Reading a minibinder's interface, step by step

A lone arginine stands out in this binding site, the only charged residue in a patch made largely of phenylalanines, leucines and prolines. The target is an SRPBCC family protein from an Anaerolineales bacterium, possibly just one domain of it. The binder has 78 residues and meets the site with its second and third helices. All structures and binding outcomes here are computer predictions, not measurements.

Target: MKAIRIKKAIRVQAETTTVYAHLADITNHPGLQPLVVETQELGRSVDEAGHTVVHFFSIEQFRFLGFLPYRNKIRVKMVQVPEENLIIHEVESFPNIRLISQTRFEPKEGGGTAVSETLDIDTPNLLAGFVQKTADTAHEALLQNLKARLEAV

Starting binder: MSELLKEYLAEMDKELDKVAEKAKKEGMSDDDTFAEIARVMKTTDLAYYKKGDSSEETRANIFNFMQNYIEKADAYLN

The two are predicted to dock like this:
């Protein structure tokens, strides 16, 4: 197994509560992360710290290894920590890929929101180069799409 | 799964085993090994699609085989 860390940030000209709520709603996820075409909520609860926990499938459509078209159903756990302006996603996908994302939303003086994301990925050694490139590209697009959506009026 | 697909995946497994054995013997990098595994998977998959079966069930069977193989190969090499 190999560990990968990716960090990304963007400025979104929208109120922080609006940006947070957009990402916290899984029905908004299709088209943000460019591989995601559908989400299916499995359930939600409140944990011992009072945080909303949402379990869902994220349906990704892609060409596996660049050639095999496939729709992959990925189980995701989202933890919403609004008092820290934080959303955590915990993802496990085959084969033995584990991803934890932490997305932070910081209000900026003069308006807008700084959105930062840290991805911590564990992957089989053979896949490390592929996973790093794929995750880097997909999450750059996610932040750019979030900005585009929330700045469009 | 059809008998044709089973024979096809058995041939893919055999060709991929040659790649994994070579990679271990020659000390190939993970990136180079994965690239060669992916090349064999792609080439063999294209040969199967010339038979005209591209159903969703077939795609799922091929996907599951490839994913299981990558996990097995990683364990063998690492």
């Amino acid at each position: 197994m190999k560990a990968i860390r990716i960090k990304k940030a963007i400025r979104v000209q929208a109120e922080t509560t609006t940006v947070y709520a957009h990402l916290a709603d899984i029905t908004n996820h299709p088209g943000l992360q460019p591989l995601v075409v559908e989400t299916q909520e499995l359930g939600r609860s409140v944990d011992e710290a009072g945080h909303t926990v949402v379990h869902f499938f994220s349906i990704e459509q892609f060409r596996f290894l660049g050639f095999l078209p496939y729709r992959n159903k990925i189980r995701v756990k989202m933890v919403q920590v609004p008092e820290e302006n934080l959303i955590i996603h915990e993802v496990e996908s085959f084969p033995n890929i584990r991803l934890i994302s932490q997305t932070r939303f910081e209000p900026k003086e003069g308006g807008g929101t700084a959105v930062s994301e840290t991805l911590d990925i564990d992957t089989p050694n053979l896949l490390a180069g592929f996973v790093q490139k794929t995750a880097d590209t997909a999450h750059e697009a996610l932040l750019q799409n979030l900005k585009a959506r929330l700045e469009a009026v | 799964m059809s008998e044709l697909l089973k024979e096809y995946l058995a041939e893919m497994d055999k060709e991929l085993d040659k790649v994994a054995e070579k990679a271990k013997k020659e000390g190939m990098s993970d990136d180079d090994t994965f690239a060669e595994i992916a090349r064999v998977m792609k080439t063999t998959d294209l040969a199967y699609y010339k038979k005209g079966d591209s159903s969703e069930e077939t795609r799922a069977n091929i996907f599951n085989f490839m994913q299981n193989y990558i996990e097995k190969a990683d364990a063998y090499l690492n």

Each step makes replacements in the binder and compares the result with the best design so far.

Problem: Is the Q67M variant, altered in helix 3, predicted to bind worse than the starting design?

Solution: No, it is predicted to bind better. The binder's Gln67 rests against the target's Phe94 and hydrogen bonds to its backbone. Methionine gives up that bond but touches target Phe64, Phe94 and Pro95, suggesting that a flexible, oily side chain suits these rings better than an amide. Q67M is carried forward.

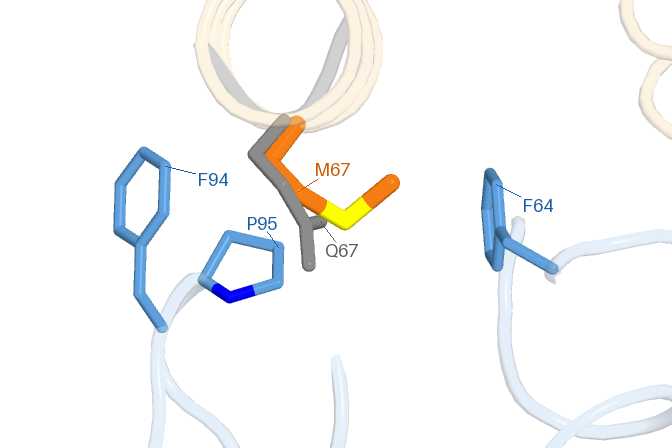
Q67M beside target Phe64, Phe94 and Pro95, with the old side chain gray, the new one orange and target residues blue. The close-ups each come from a single predicted structure, whose polar contacts are dashed; a bond that most other predictions lack is treated as absent in the text.

Problem: Can I order M67Q+I70V, both in helix 3, without worrying about losing binding?

Solution: No, predicted binding drops. The binder's Gln67 regains its backbone bond but loses target Pro95, while Val70 touches target Leu127 as isoleucine does. Undoing the previous gain is a plausible cause, though the valine is not tested alone. Met67 stays.

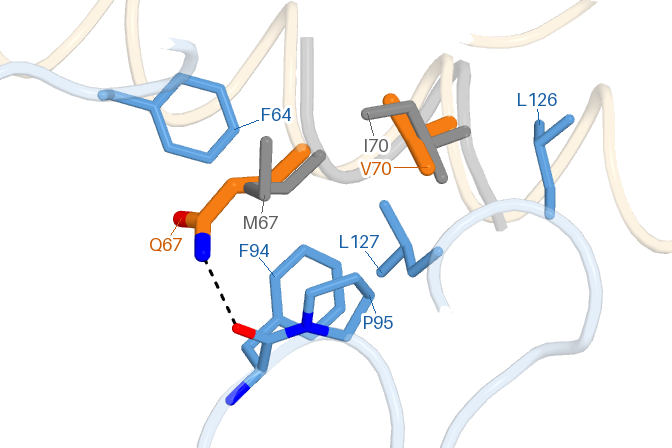
M67Q+I70V with target Phe64, Phe94, Pro95, Leu126 and Leu127.

Problem: I need a binder at least as good as the best design so far. Does F34N+E71I, spanning helices 2 and 3, clear that bar?

Solution: No, it is predicted to fall far short. The binder's Phe34 nestles among target Leu65, Leu126, Leu127 and Phe130. Asparagine reaches only Leu126, adding a bond to its backbone. Binder Ile71 loses glutamate's hydrogen bond to target Asn96 and lies against Phe94 and Pro95. Emptying the hydrophobic cluster looks costly, but either replacement could contribute.

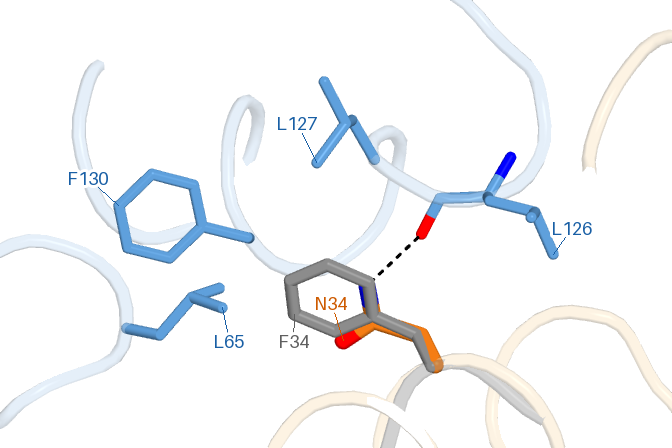
F34N with target Leu65, Leu126, Leu127 and Phe130.

Problem: Does I70A, in helix 3, make the binder less effective?

Solution: No, it should be about equally effective. The binder's Ile70 leans on target Leu127, whereas alanine only grazes Leu126 and Leu127. A large side chain seems dispensable here, but with no gain, Ile70 stays.

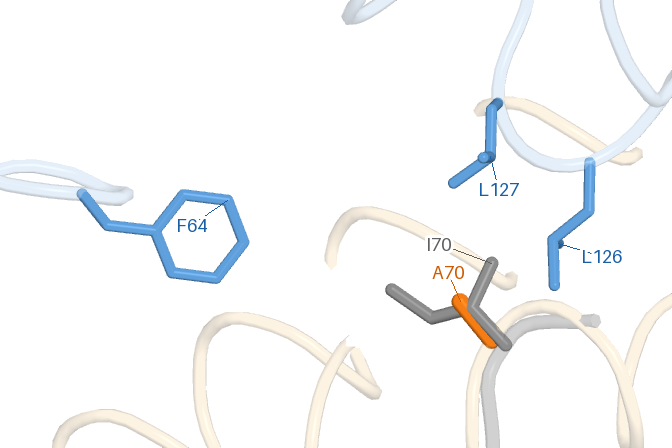
I70A with target Phe64, Leu126 and Leu127.

Problem: With K42R+F63H, in helices 2 and 3, is binding increased, decreased or unchanged?

Solution: Decreased, by prediction. Binder Arg42 lies against target Phe67 just as lysine does. The binder's Phe63 touches target Phe62, Phe64, Leu68 and Tyr70, but histidine keeps only Phe64 and Tyr70. A smaller, more polar ring probably suits this aromatic patch less well, although the pair leaves the cause open.

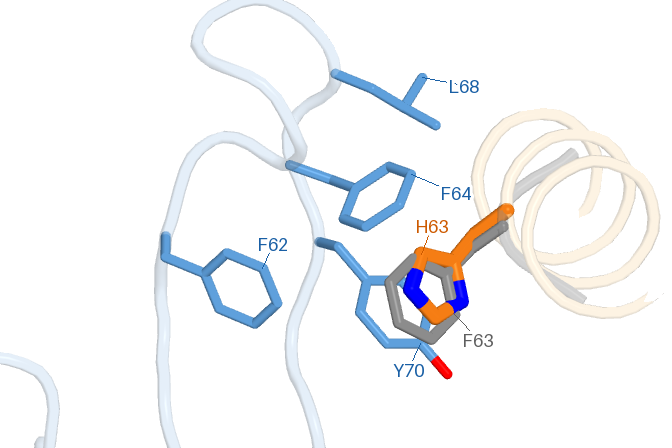
F63H with target Phe62, Phe64, Leu68 and Tyr70.

Problem: Is N68I+D74T, both in helix 3, worse at binding than the best design so far?

Solution: Yes, far worse in the prediction, with no reliable placement on the target. Beforehand, binder Asn68 touches target Phe94, and binder Asp74 sits against target Pro124, Asn125 and Leu126, hydrogen bonding to the backbone of the last two. A carboxylate suits exposed backbone NH groups at the start of a helix, and threonine may be unable to take over. The share due to N68I is unknown.

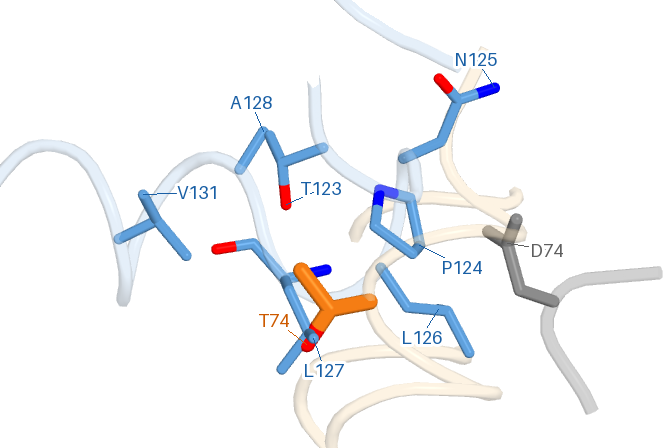
D74T laid onto the earlier design's pose, with target Thr123 through Ala128 and Val131.

Problem: Can I order R59F, in helix 3, and expect to keep binding?

Solution: Yes, predicted binding holds steady. The binder's Arg59 contacts target Leu68 and Pro69 and hydrogen bonds to the proline's backbone. Phenylalanine keeps both contacts without the bond, which therefore seems optional. Arg59 is retained.

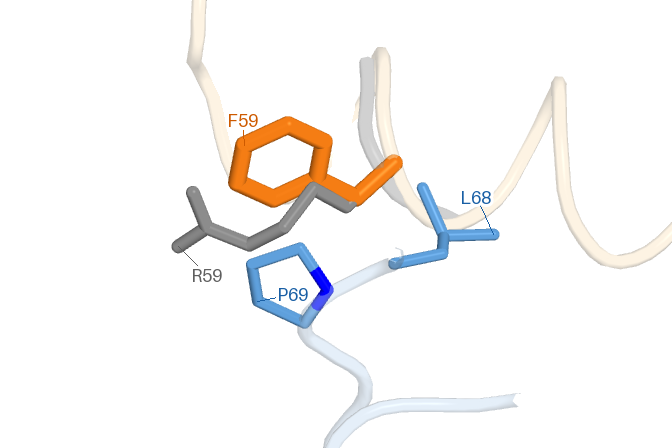
R59F with target Leu68 and Pro69.

Problem: Does D31S+A60P, in helices 2 and 3, measure up to the best design so far?

Solution: No, its predicted binding falls short. Binder Asp31 only brushes target Gly129, and serine makes no lasting contact. Binder Pro60 meets target Tyr70 more fully than alanine does, while binder Arg59 loses its backbone bond. These contacts explain little. Proline may distort helix 3, but it is not tested alone.

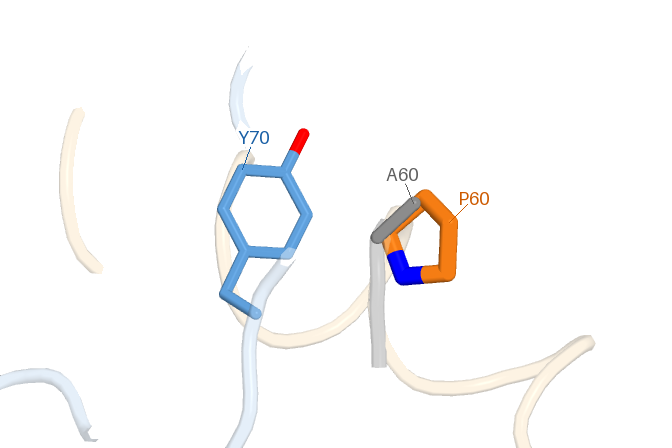
A60P with target Tyr70.

Problem: Does R59L, in helix 3, leave the binder less effective?

Solution: No, it is expected to be about as effective. Leucine keeps target Pro69 but loses both Leu68 and the backbone bond. Three quite different side chains now fare alike, suggesting a forgiving position. Arg59 stays.

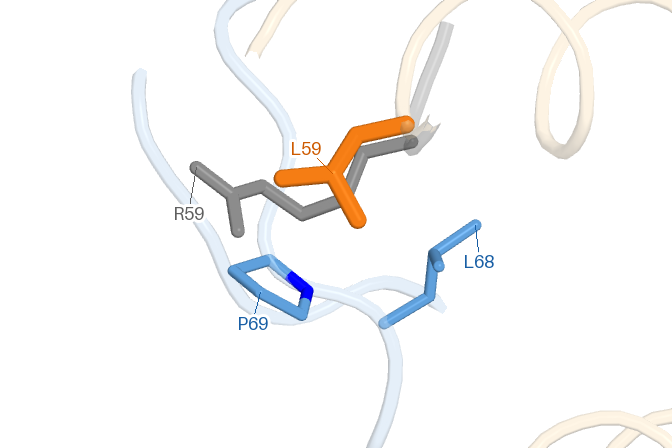
R59L with target Leu68 and Pro69.

Problem: Does D45Y+E71L, in helices 2 and 3, raise binding, lower it or leave it alone?

Solution: It raises predicted binding. Binder Tyr45 contacts target Phe67, as aspartate does, but offers it an aromatic partner. Binder Leu71 trades glutamate's hydrogen bond with target Asn96 for packing against Pro95, Asn96 and Pro124. Removing two charges from a mostly nonpolar interface plausibly helps, though neither replacement can claim the credit alone. Both join Met67 in the best design so far.

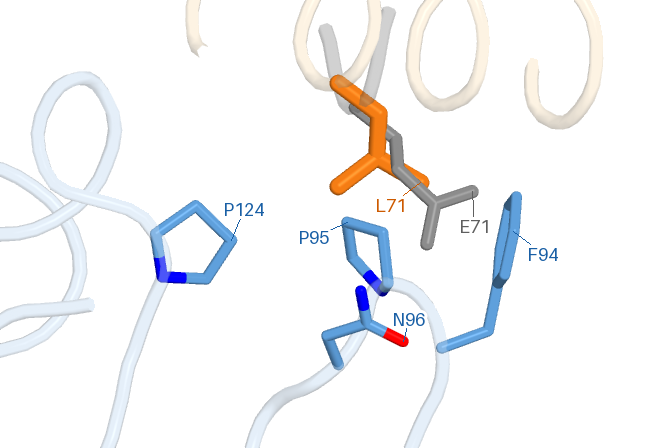
E71L with target Phe94, Pro95, Asn96 and Pro124.

Problem: Is D30T+F63L, in helices 2 and 3, a worse binder than the best design so far?

Solution: Yes, it is predicted to be much worse. Binder Thr30 keeps aspartate's contacts with target Asn125 and Leu126. Binder Leu63 holds target Phe64 and Tyr70 but swaps Phe62 for Leu68, and binder residues 62, 68 and 71 each lose a contact. Being hydrophobic may not be enough at position 63, though D30T could also matter.

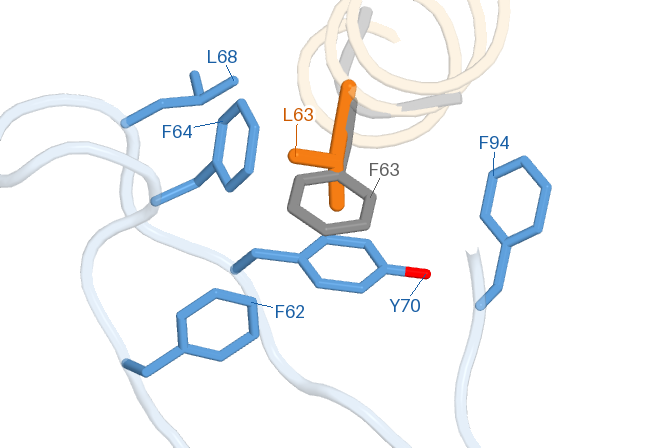
F63L with target Phe62, Phe64, Leu68, Tyr70 and Phe94.

Problem: Can I order F34I, in helix 2, without risking binding?

Solution: No, binding is predicted to drop. Isoleucine touches only target Leu126, giving up Leu65, Leu127 and Phe130, and new contacts elsewhere do not make up for it. This single replacement suggests that the cluster needs the reach of a ring as well as an oily surface.

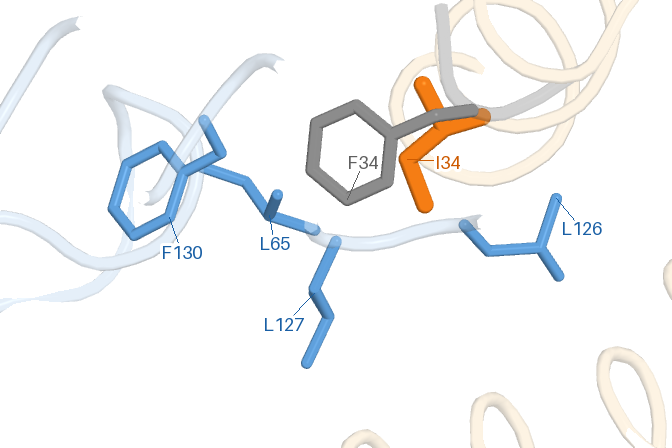
F34I with target Leu65, Leu126, Leu127 and Phe130.

Problem: Is F63Q+M67G, both in helix 3, at least as good as the best design so far?

Solution: No, it falls far short in the prediction and finds no dependable pose. It removes the binder ring that meets target Phe62, Phe64 and Tyr70, along with the methionine that meets Phe64, Phe94 and Pro95. Losing neighboring hydrophobic contacts probably hurts, and glycine may also loosen the helix.

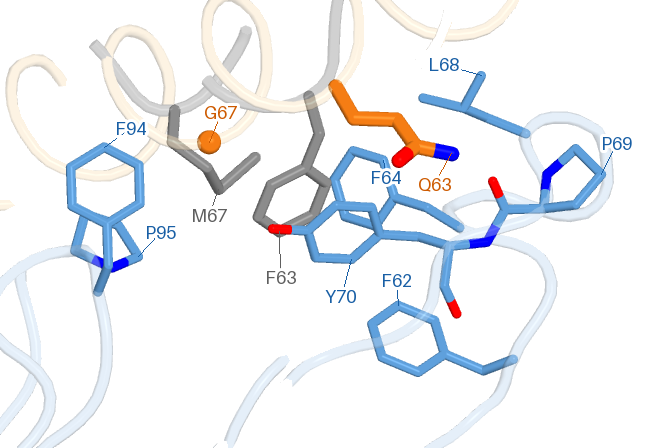
F63Q+M67G laid onto the earlier design's pose, with target Phe62, Phe64, Leu68, Pro69, Tyr70, Phe94 and Pro95.

Problem: Does F34Y+L71V, in helices 2 and 3, make the binder less effective?

Solution: No, predicted binding is about the same. Binder Tyr34 loses target Leu65 but keeps Leu126, Leu127 and Phe130. Binder Val71 keeps only target Pro95. Both losses seem tolerable, unless one replacement offsets the other. Neither is adopted.

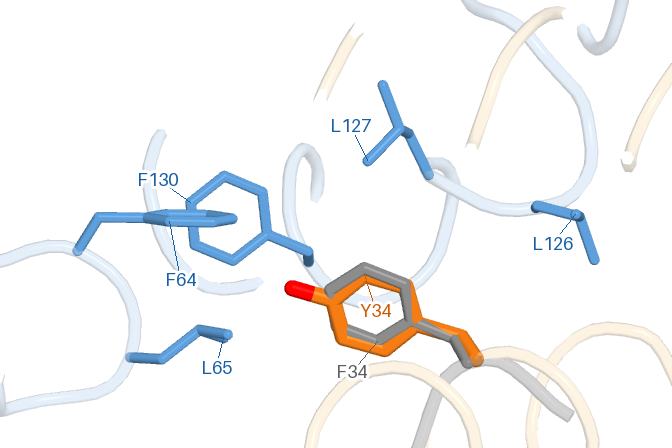
F34Y with target Phe64, Leu65, Leu126, Leu127 and Phe130.

Problem: With F34Y alone, is binding increased, decreased or unchanged?

Solution: Essentially unchanged, by prediction. Tyrosine again reaches target Leu126, Leu127 and Phe130 without Leu65, so an aromatic ring appears to be what counts. The result also implies that Val71 costs little alongside it. Phe34 stays.

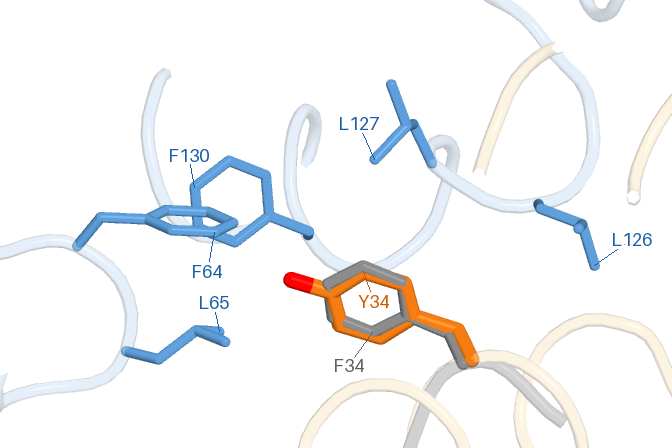
F34Y alone, with target Phe64, Leu65, Leu126, Leu127 and Phe130.

Problem: Is D31N+F34N, both in helix 2, worse at binding than the best design so far?

Solution: Yes, the prediction is far worse. Binder Asn31 loses aspartate's faint contact with target Gly129. Binder Asn34 again reaches only target Leu126, with a backbone bond, and binder Ala38 and Met41 lose target Leu65. Both Asn34 variants carry a second replacement, but together they suggest that one hydrogen bond is a poor trade for the ring.

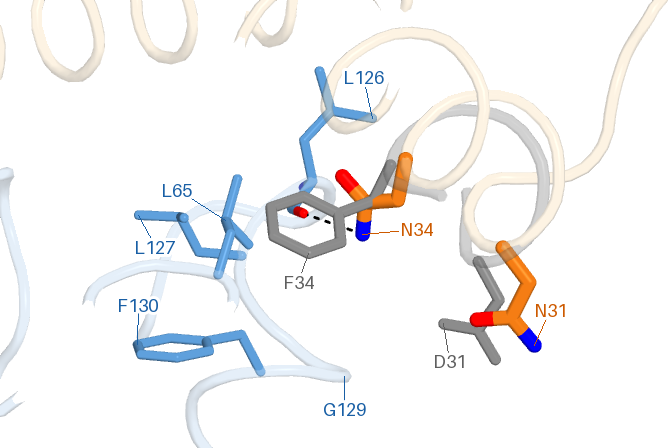
D31N+F34N with target Leu65, Leu126, Leu127, Gly129 and Phe130.

Problem: Can I order F63H on its own without losing binding?

Solution: No, predicted binding drops sharply, and no trustworthy pose emerges. This time the loss belongs to binder position 63 alone. Target Phe62, Phe64 and Tyr70 apparently favor a nonpolar ring, which fits the losses in the earlier histidine, leucine and glutamine variants.

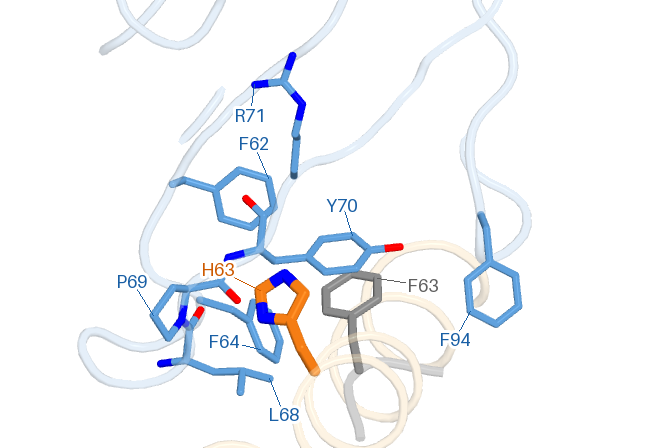
F63H laid onto the earlier design's pose, with target Phe62, Phe64, Leu68, Pro69, Tyr70, Arg71 and Phe94.

Problem: Does L71Y, in helix 3, clear the bar set by the best design so far?

Solution: No, it is predicted to fall short. Tyrosine keeps target Pro95 but loses Asn96 and Pro124. Valine loses those too without apparent harm, so they do not explain the drop. The bulky ring may instead shift the binder, whose Ala38 and Met41 lose target Leu65 and whose Phe63 loses target Phe62.

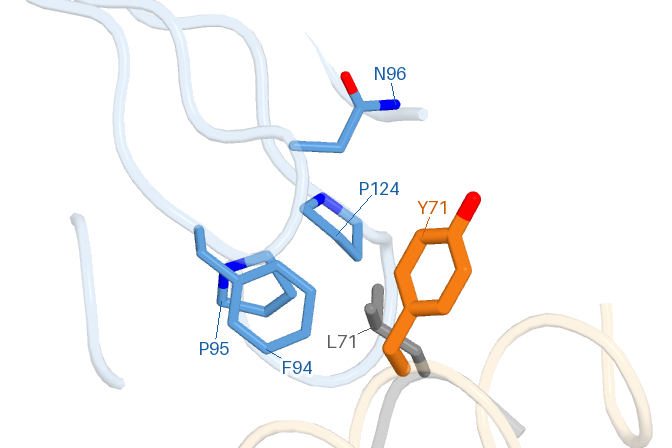
L71Y with target Phe94, Pro95, Asn96 and Pro124.

The best design overall carries D45Y+Q67M+E71L. It is predicted to bind far better than the start, and its interface is modelled with confidence.

Final binder: MSELLKEYLAEMDKELDKVAEKAKKEGMSDDDTFAEIARVMKTTYLAYYKKGDSSEETRANIFNFMMNYILKADAYLN

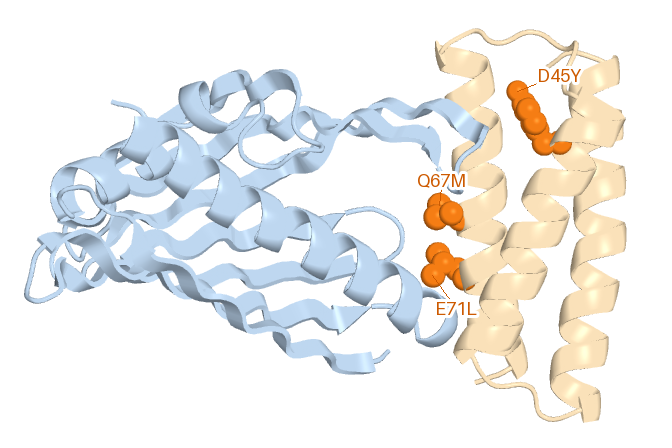
The final complex, with the target pale blue, the binder pale orange and side chains that differ from the start as orange spheres.

For this target, the predictions favor two aromatic anchors on the binder: phenylalanine or tyrosine at 34, against target Leu126, Leu127 and Phe130, and phenylalanine at 63, against target Phe62, Phe64 and Tyr70. They prefer methionine to glutamine at binder position 67, where it bridges target Phe64, Phe94 and Pro95. Binder Tyr45 and Leu71 are favored as a pair, with valine apparently tolerated at 71. Binder Asp74 is worth keeping for its bonds to the target backbone, though it is only ever replaced together with Asn68. Binder positions 59 and 70 leave room for variation.

The predictions argue against smaller or nonaromatic side chains at 34, histidine at 63 and tyrosine at 71. With less certainty, since they appear only in pairs, they also discourage leucine or glutamine at 63, proline at 60 and glycine at 67.